The target was the Tse2 ADP-ribosyltransferase toxin domain-containing protein from bacteria.

Target sequence: MQVEDLFLAPEDLYRLGNSTSPRLTNIRRPKDVDTIDVNGIAVVVANGKGISLSTKQRLDSAPMSGWVWKIPKGVQVPSGLRLLNDRPGHYSLCPVSNMPLDEFKGLLSKMAMKCQKVFKKQVV

Starting minibinder sequence: SFEKELAYLKIRFYMGAYNIIKTLKYGGKKEEAIKLKEKVKKITPDSDSSFQVIFNMIDEVLEEN

Predicted starting complex, target first:
Amino acid sequence: MQVEDLFLAPEDLYRLGNSTSPRLTNIRRPKDVDTIDVNGIAVVVANGKGISLSTKQRLDSAPMSGWVWKIPKGVQVPSGLRLLNDRPGHYSLCPVSNMPLDEFKGLLSKMAMKCQKVFKKQVV
Amino acid sequence: SFEKELAYLKIRFYMGAYNIIKTLKYGGKKEEAIKLKEKVKKITPDSDSSFQVIFNMIDEVLEEN
């Protein structure tokens, strides 16, 4: 049986950000998520698109520099979010159901509080 | 404001209904999905016409073979 721990980090996960933030709430549409308009409110579509997180191996092989932020193995995601291991070394941090964009950002802010800034990655 | 908070609650209600209807339909319970749609429509006030996009999504799911 294929098992994914959709509600906690199954391994250490990583994200490039800046010196103060893992940049989880910097959502671009439609690149990061799809939205629809409902009564003037942007609503995120729960279709597996979300904010990217990487394994250490994928992070190390990337040609990008920046501050590395870590979500330690075993950290639970906020209720309303899930992790989807949608390809090798890549996870999508995404909503479990359609929700207002502001609510999604609020949940991502809670997740950001669980991230640890660990080192600055430089690519020579 | 109260109006924005009410709109968010209504979005969660109608989107919740959509998700349940979709789950029933793709779980092989189309008749139950249709019955739920009719119950939701029956309790939907005319003032909620701005949420019609969600009912359109429900109809698309139910019409898919």
């Amino acid at each position: 049986m294929q098992v994914e721990d959709l509600f906690l980090a199954p391994e250490d996960l990583y994200r490039l950000g800046n010196s103060t933030s893992p940049r989880l709430t910097n959502i671009r549409r439609p690149k990061d998520v799809d939205t629809i308009d409902v009564n003037g409110i942007a609503v995120v579509v729960a279709n597996g698109k979300g904010i990217s997180l990487s394994t250490k191996q994928r992070l190390d092989s990337a040609p990008m520099s920046g501050w590395v932020w870590k979500i330690p193995k075993g950290v639970q995601v906020p209720s309303g979010l899930r992790l989807l291991n949608d390809r090798p070394g890549h996870y999508s941090l995404c909503p479990v159901s359609n929700m207002p964009l502001d609510e999604f950002k609020g949940l991502l802010s809670k997740m950001a509080m669980k991230c640890q800034k660990v080192f600055k990655k430089q690519v020579v | 404001s109260f109006e924005k908070e009410l709109a968010y609650l209504k979005i969660r209600f109608y989107m919740g209904a959509y998700n349940i209807i979709k789950t029933l339909k793709y779980g092989g319970k189309k008749e139950e999905a249709i019955k739920l749609k009719e119950k939701v429509k029956k309790i939907t006030p005319d003032s909620d016409s701005s949420f019609q996009v969600i009912f359109n999504m429900i109809d698309e799911v139910l019409e898919e073979n």

Nothing was measured in the lab; every structure and every effect on binding was a computed prediction.

## Variant 1: K22E

K22E reversed a charge on binder helix 1. Lys22 had no assignable contacts, since the starting design could not be placed reliably on the target. The substitution weakened the predicted interaction. Placement remained uncertain, offering no explanation, and the starting sequence stayed as the working design.

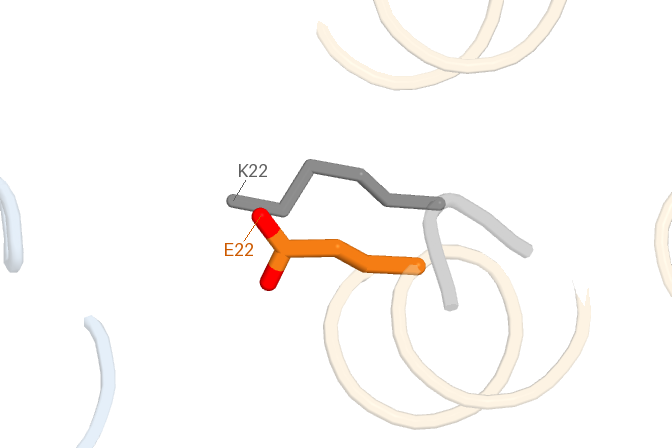
K22E, with the old side chain gray and the new one orange; target residues, blue in other close-ups, are too distant to appear. These views use one predicted model apiece and draw its polar contacts as dashes; the discussion ignores those that don't recur across predictions.

## Variant 2: M15V and K22E

K22E returned alongside M15V, also on helix 1, where Met15 likewise had no defined partners. According to the model, the pair increased binding, and this became the working design. Val15 rested against target Val43 and Asn98, while Glu22 made no consistent contact. Since K22E alone had hurt, the gain pointed to valine, whose compact side chain probably let the helix settle.

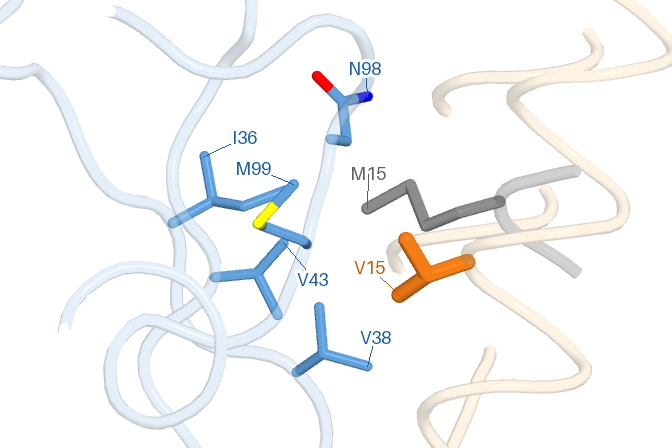
M15V near target Val43, Asn98 and Met99.

## Variant 3: I11R

On helix 1, I11R replaced an isoleucine lying against target Val38 and Ile41. The predicted binding outlook was strongly negative. The binder lost its defined placement, plausibly because a long, charged side chain suited neither hydrophobic partner.

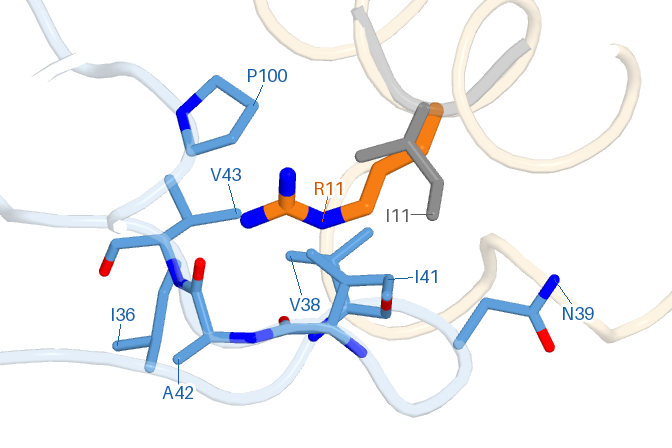
I11R laid onto the working design's pose, near target Val38, Ile41 and Val43.

## Variant 4: I11M and N19R

I11M changed the same contact, while N19R removed a helix 1 asparagine that touched target Ser97 and Asn98 and hydrogen-bonded to the latter's backbone and side chain. With both introduced, binding was expected to weaken sharply. No reliable arrangement emerged, and either longer side chain could have been responsible.

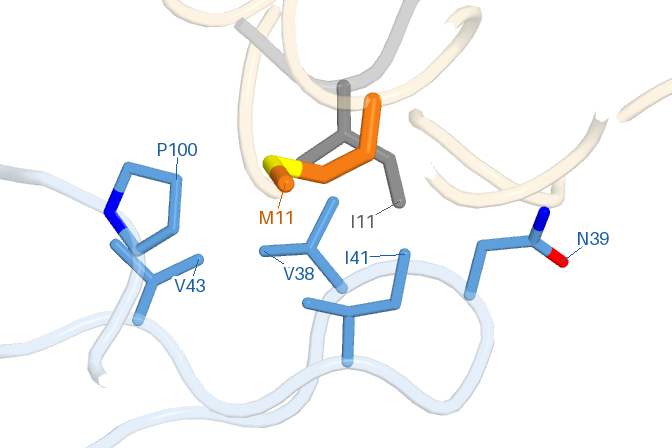
I11M near target Val38, Ile41 and Pro100.

## Variant 5: F51K

F51K replaced a binder loop phenylalanine that leaned on target Val38 and Asn39. It greatly weakened the predicted interaction. The binder could no longer be positioned with confidence, suggesting that lysine was a poor substitute for the ring's broad nonpolar surface.

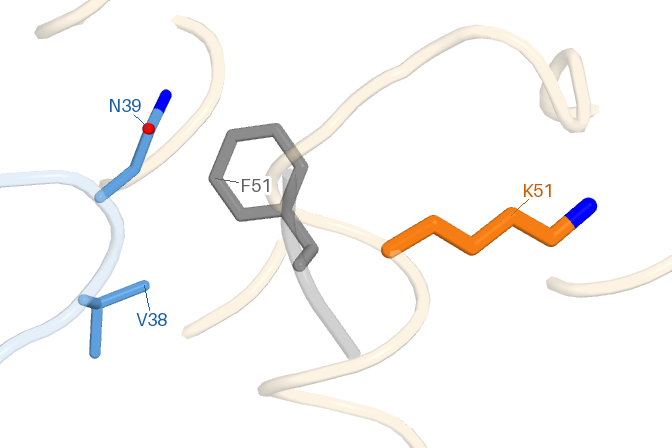
F51K beside target Val38 and Asn39.

## Variant 6: R12Y

R12Y exchanged a helix 1 arginine that contacted target Pro100 and formed a salt bridge with Glu103. Modelled binding decreased. Tyr12 touched both partners and hydrogen-bonded to Glu103, while binder Tyr8 gained contact with target Ile41 and a hydrogen bond to Asp102. These additions apparently did not make up for the lost charge pair.

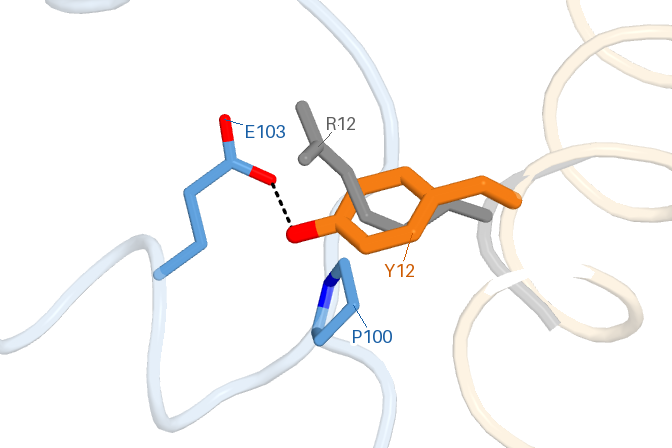
R12Y beside target Pro100 and Glu103.

## Variant 7: N19Q and M57V

N19Q lengthened the amide side chain bonded to target Asn98, and M57V shortened a helix 3 residue touching target Ile36. The computed outlook for binding was much poorer. No dependable pose remained; disturbed hydrogen bonds or lost packing could each have contributed.

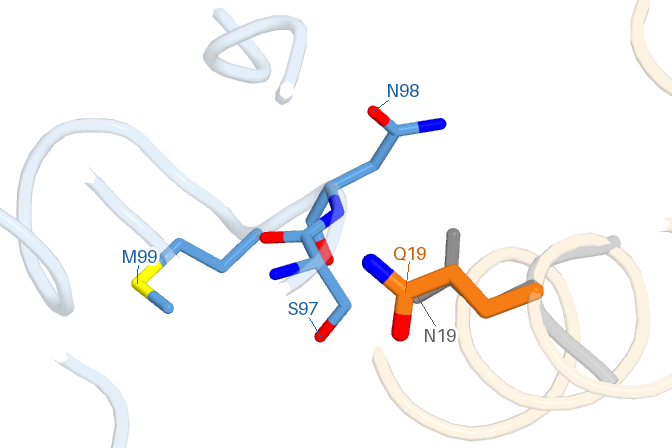
N19Q laid onto the working design's pose, near target Ser97, Asn98 and Met99.

## Variant 8: V53Q

V53Q put an amide on helix 3 where valine had met target Val38. With this change, binding was predicted to weaken. The binder's position became uncertain, perhaps because polar glutamine matched that hydrophobic contact poorly.

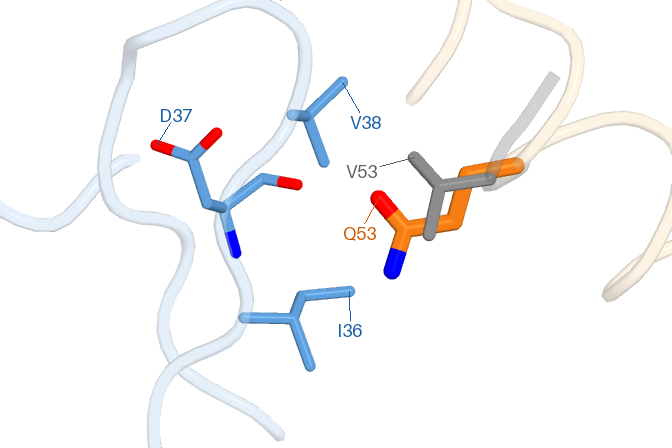
V53Q near target Ile36, Asp37 and Val38.

## Variant 9: R12E and V53I

R12E reversed the charge paired with target Glu103, and V53I enlarged a side chain touching target Val38. Together they severely weakened the predicted interaction, leaving no trustworthy pose. Repulsion between binder Glu12 and target Glu103 was a plausible cause, though this variant alone could not separate the substitutions.

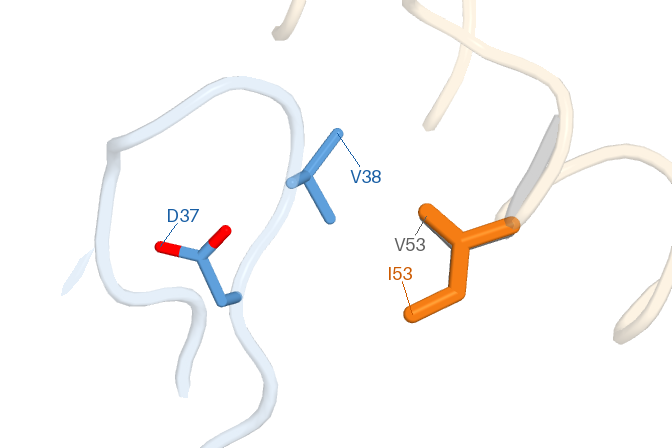
V53I laid onto the working design's pose, beside target Asp37 and Val38.

## Variant 10: I11Y

I11Y introduced an aromatic ring where isoleucine had met target Val38 and Ile41. In the model, binding fell steeply. As with arginine, the binder found no clear placement, suggesting limited room at this position.

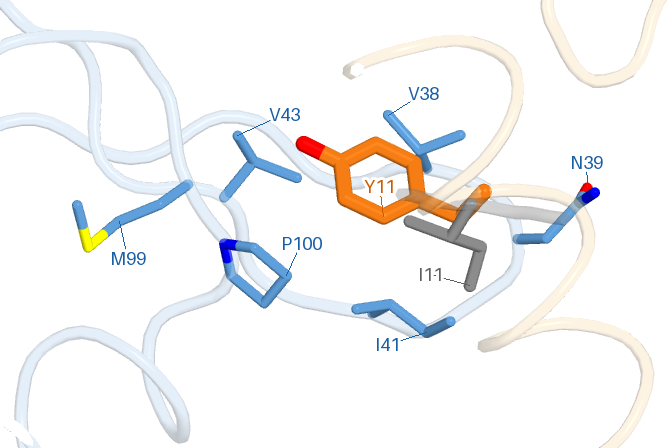
I11Y near target Val38, Ile41 and Pro100.

## Variant 11: V15L

V15L enlarged the residue seated against target Val43 and Asn98. The binding forecast was negative. Leu15 kept both partners, and binder Tyr8 and Ser50 gained interactions, but binder Asn19 lost its contact with target Ser97 and its hydrogen bonds to Asn98. The extra bulk may have shifted the helix enough to break them.

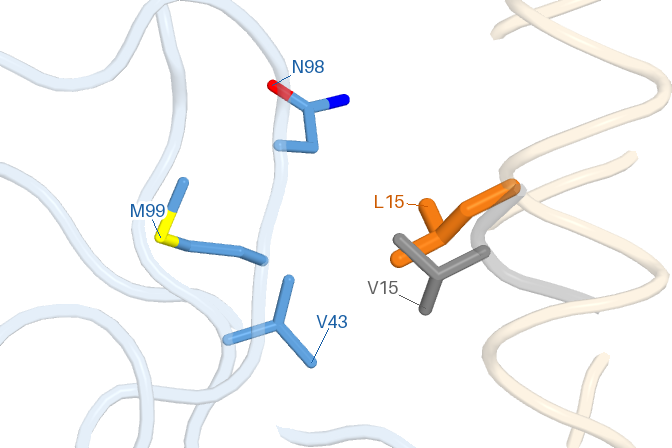
V15L beside target Val43, Asn98 and Met99.

## Variant 12: I54M

I54M replaced another helix 3 residue resting on target Val38. With methionine there, binding was expected to weaken. The pose was unresolved; possibly the flexible chain supported this contact less well than branched isoleucine.

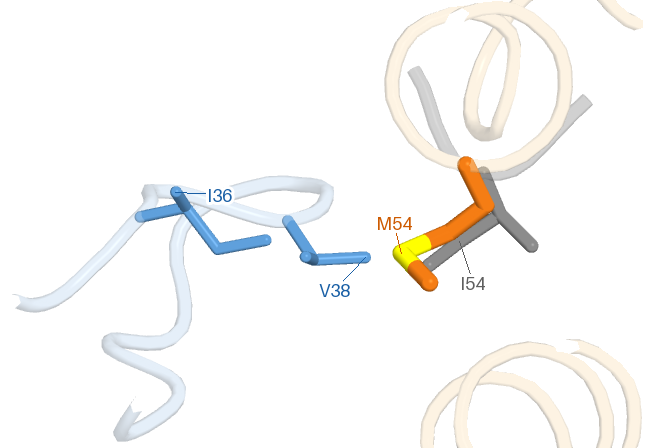
I54M near target Ile36 and Val38.

## Variant 13: Y18N and S50T

Y18N removed a helix 1 ring that grazed target Asn98, and S50T altered a loop serine just within reach of target Asn39. The pair weakened the predicted interaction considerably. The binder had no reliable placement, and such marginal original contacts did not explain so large a loss.

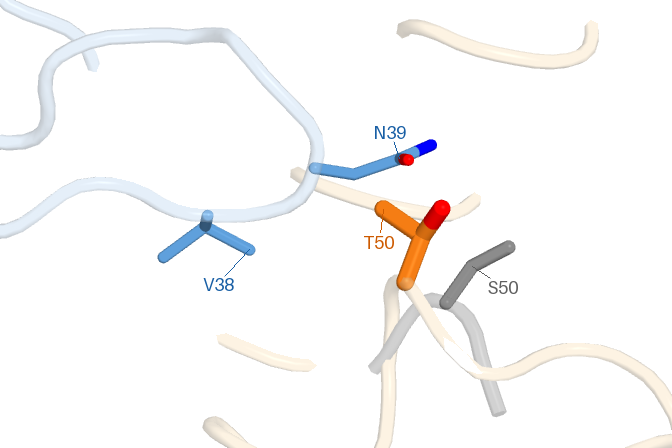
S50T laid onto the working design's pose, near target Val38 and Asn39.

## Variant 14: I11V and V15M

I11V trimmed the side chain against target Val38 and Ile41, while V15M restored methionine where valine had met target Val43 and Asn98. According to the model, binding decreased. Placement was uncertain, as in the earlier designs carrying Met15, consistent with crowding there, although neither substitution was isolated here.

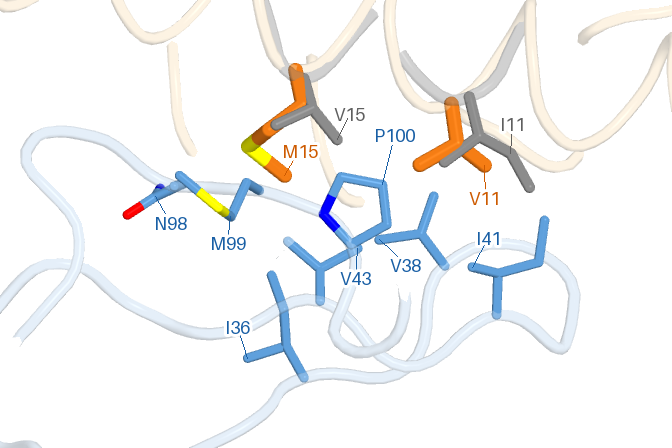
I11V and V15M near target Val38, Ile41, Val43 and Asn98.

## Variant 15: V53I

V53I alone extended the valine touching target Val38. The predicted binding outlook was neutral, and the substitution was not kept. Ile53 preserved the contact, so either branched hydrophobe seemed acceptable. This implicated R12E in the loss seen in variant 9.

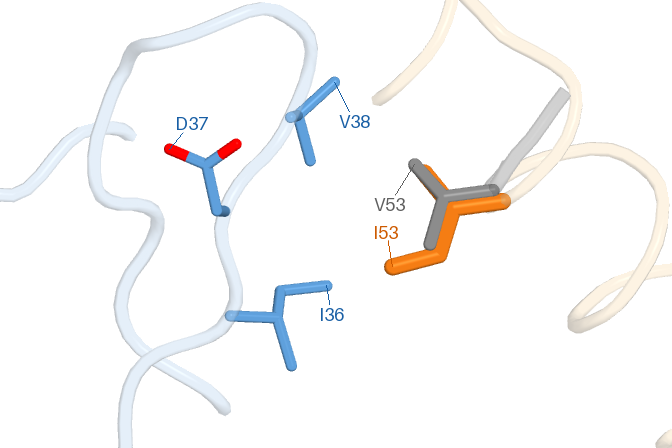
V53I near target Ile36, Asp37 and Val38.

## Variant 16: I11V

I11V alone shortened the isoleucine against target Val38 and Ile41. With it, binding was predicted to improve greatly, and it joined M15V and K22E in the working design. Val11 retained both partners, and binder Tyr8 now reached target Ile41. The smaller side chain probably allowed a closer fit, a benefit that Met15 had apparently overridden in variant 14.

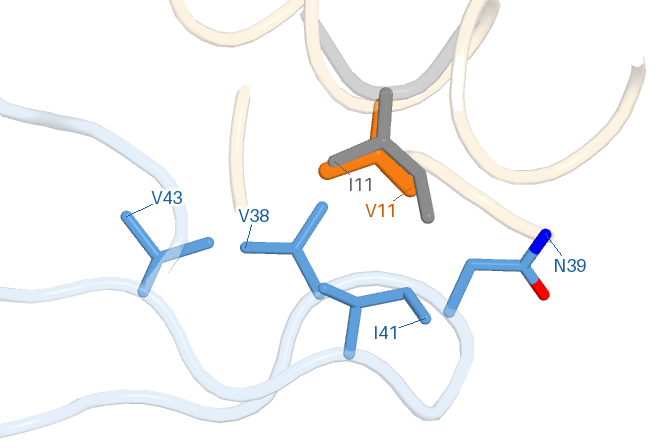
I11V near target Val38, Ile41 and Val43.

## Variant 17: S50T

S50T added a methyl group to the loop serine, which now sat against target Asn39. It left the predicted interaction essentially unchanged and was not retained. Thr50 made the same contact. That cast suspicion on Y18N in variant 13, although the working design had since changed.

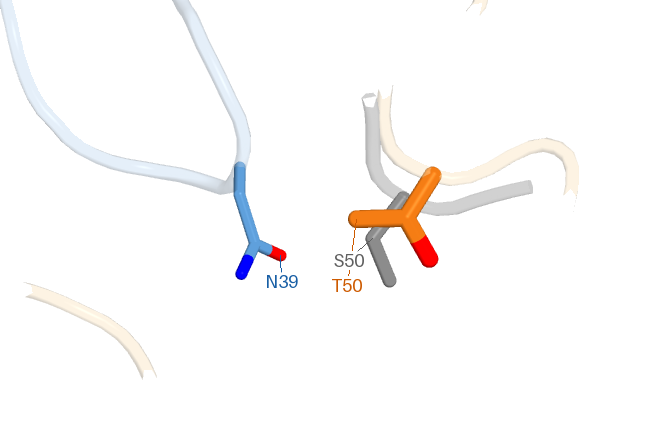
S50T beside target Asn39.

## Variant 18: N19E

N19E replaced the asparagine that touched target Ser97 and hydrogen-bonded to Asn98. Modelled binding dropped sharply. Glu19 still bonded to the backbone and side chain of Asn98 but no longer packed against either residue. Binder Arg12 also lost target Pro100, while binder Tyr8 and Ser50 gained hydrogen bonds. The longer, charged side chain probably kept its bonds at the expense of a close fit.

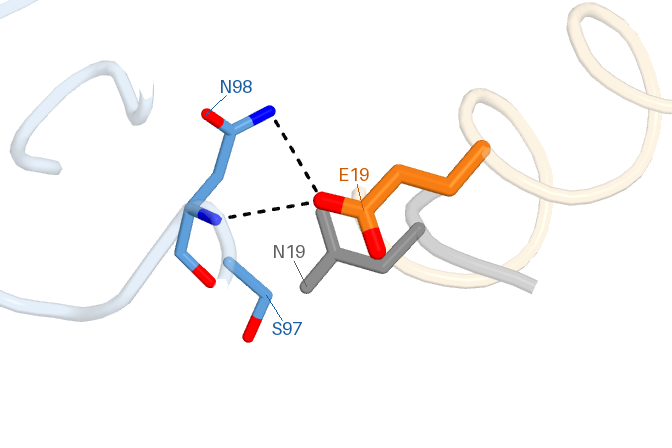
N19E beside target Ser97 and Asn98.

## Variant 19: Y18W

Y18W enlarged the ring that only brushed target Asn98. The predicted binding outlook was positive, and the substitution entered the working design. Trp18 lay against target Ile36, Val45 and Asn98. Binder Glu22 gained a hydrogen bond to target Asn98, and binder Val53 reached target Ile36. The broader ring's coverage apparently outweighed the contacts lost by binder Arg12, Phe51 and Met57 with target Pro100, Asn39 and Ile36, respectively.

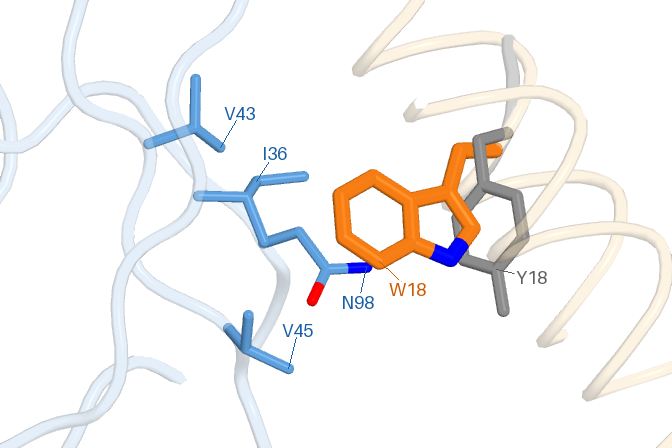
Y18W near target Ile36, Val43, Val45 and Asn98.

## What the target wants from a binder

The best design overall carried I11V, M15V, Y18W and K22E, with a confidently modelled interface and far better predicted binding than the start.

Final sequence: SFEKELAYLKVRFYVGAWNIIETLKYGGKKEEAIKLKEKVKKITPDSDSSFQVIFNMIDEVLEEN

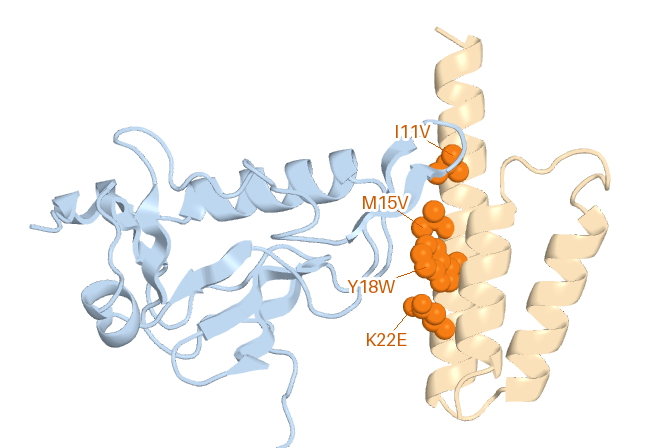
The final complex, with the target pale blue, the binder pale orange and side chains that differ from the start as orange spheres.

The predictions favored small, branched hydrophobes at the center of binder helix 1: valine at position 11 against target Val38 and Ile41, and valine at 15 against target Val43 and Asn98. Larger residues fared worse at both. Bulk was favored instead at binder position 18, where tryptophan reached target Ile36 and Val45. Binder Tyr8 covered target Ile41 and Pro100, though it was never varied.

Around target Val38, the models preferred nonpolar support from the binder: phenylalanine at 51, valine or isoleucine at 53, and isoleucine at 54. Lysine, glutamine and methionine, respectively, were disfavored there. Binder position 50 accepted serine or threonine beside target Asn39.

The favored polar contacts were binder Arg12 paired with target Glu103, and binder Asn19 fitted closely against target Ser97 and Asn98. Binder Glu22 also bonded to Asn98, but its own benefit was never established. The predictions argued against removing the positive charge at 12 or lengthening the residue at 19, even when new hydrogen bonds appeared elsewhere.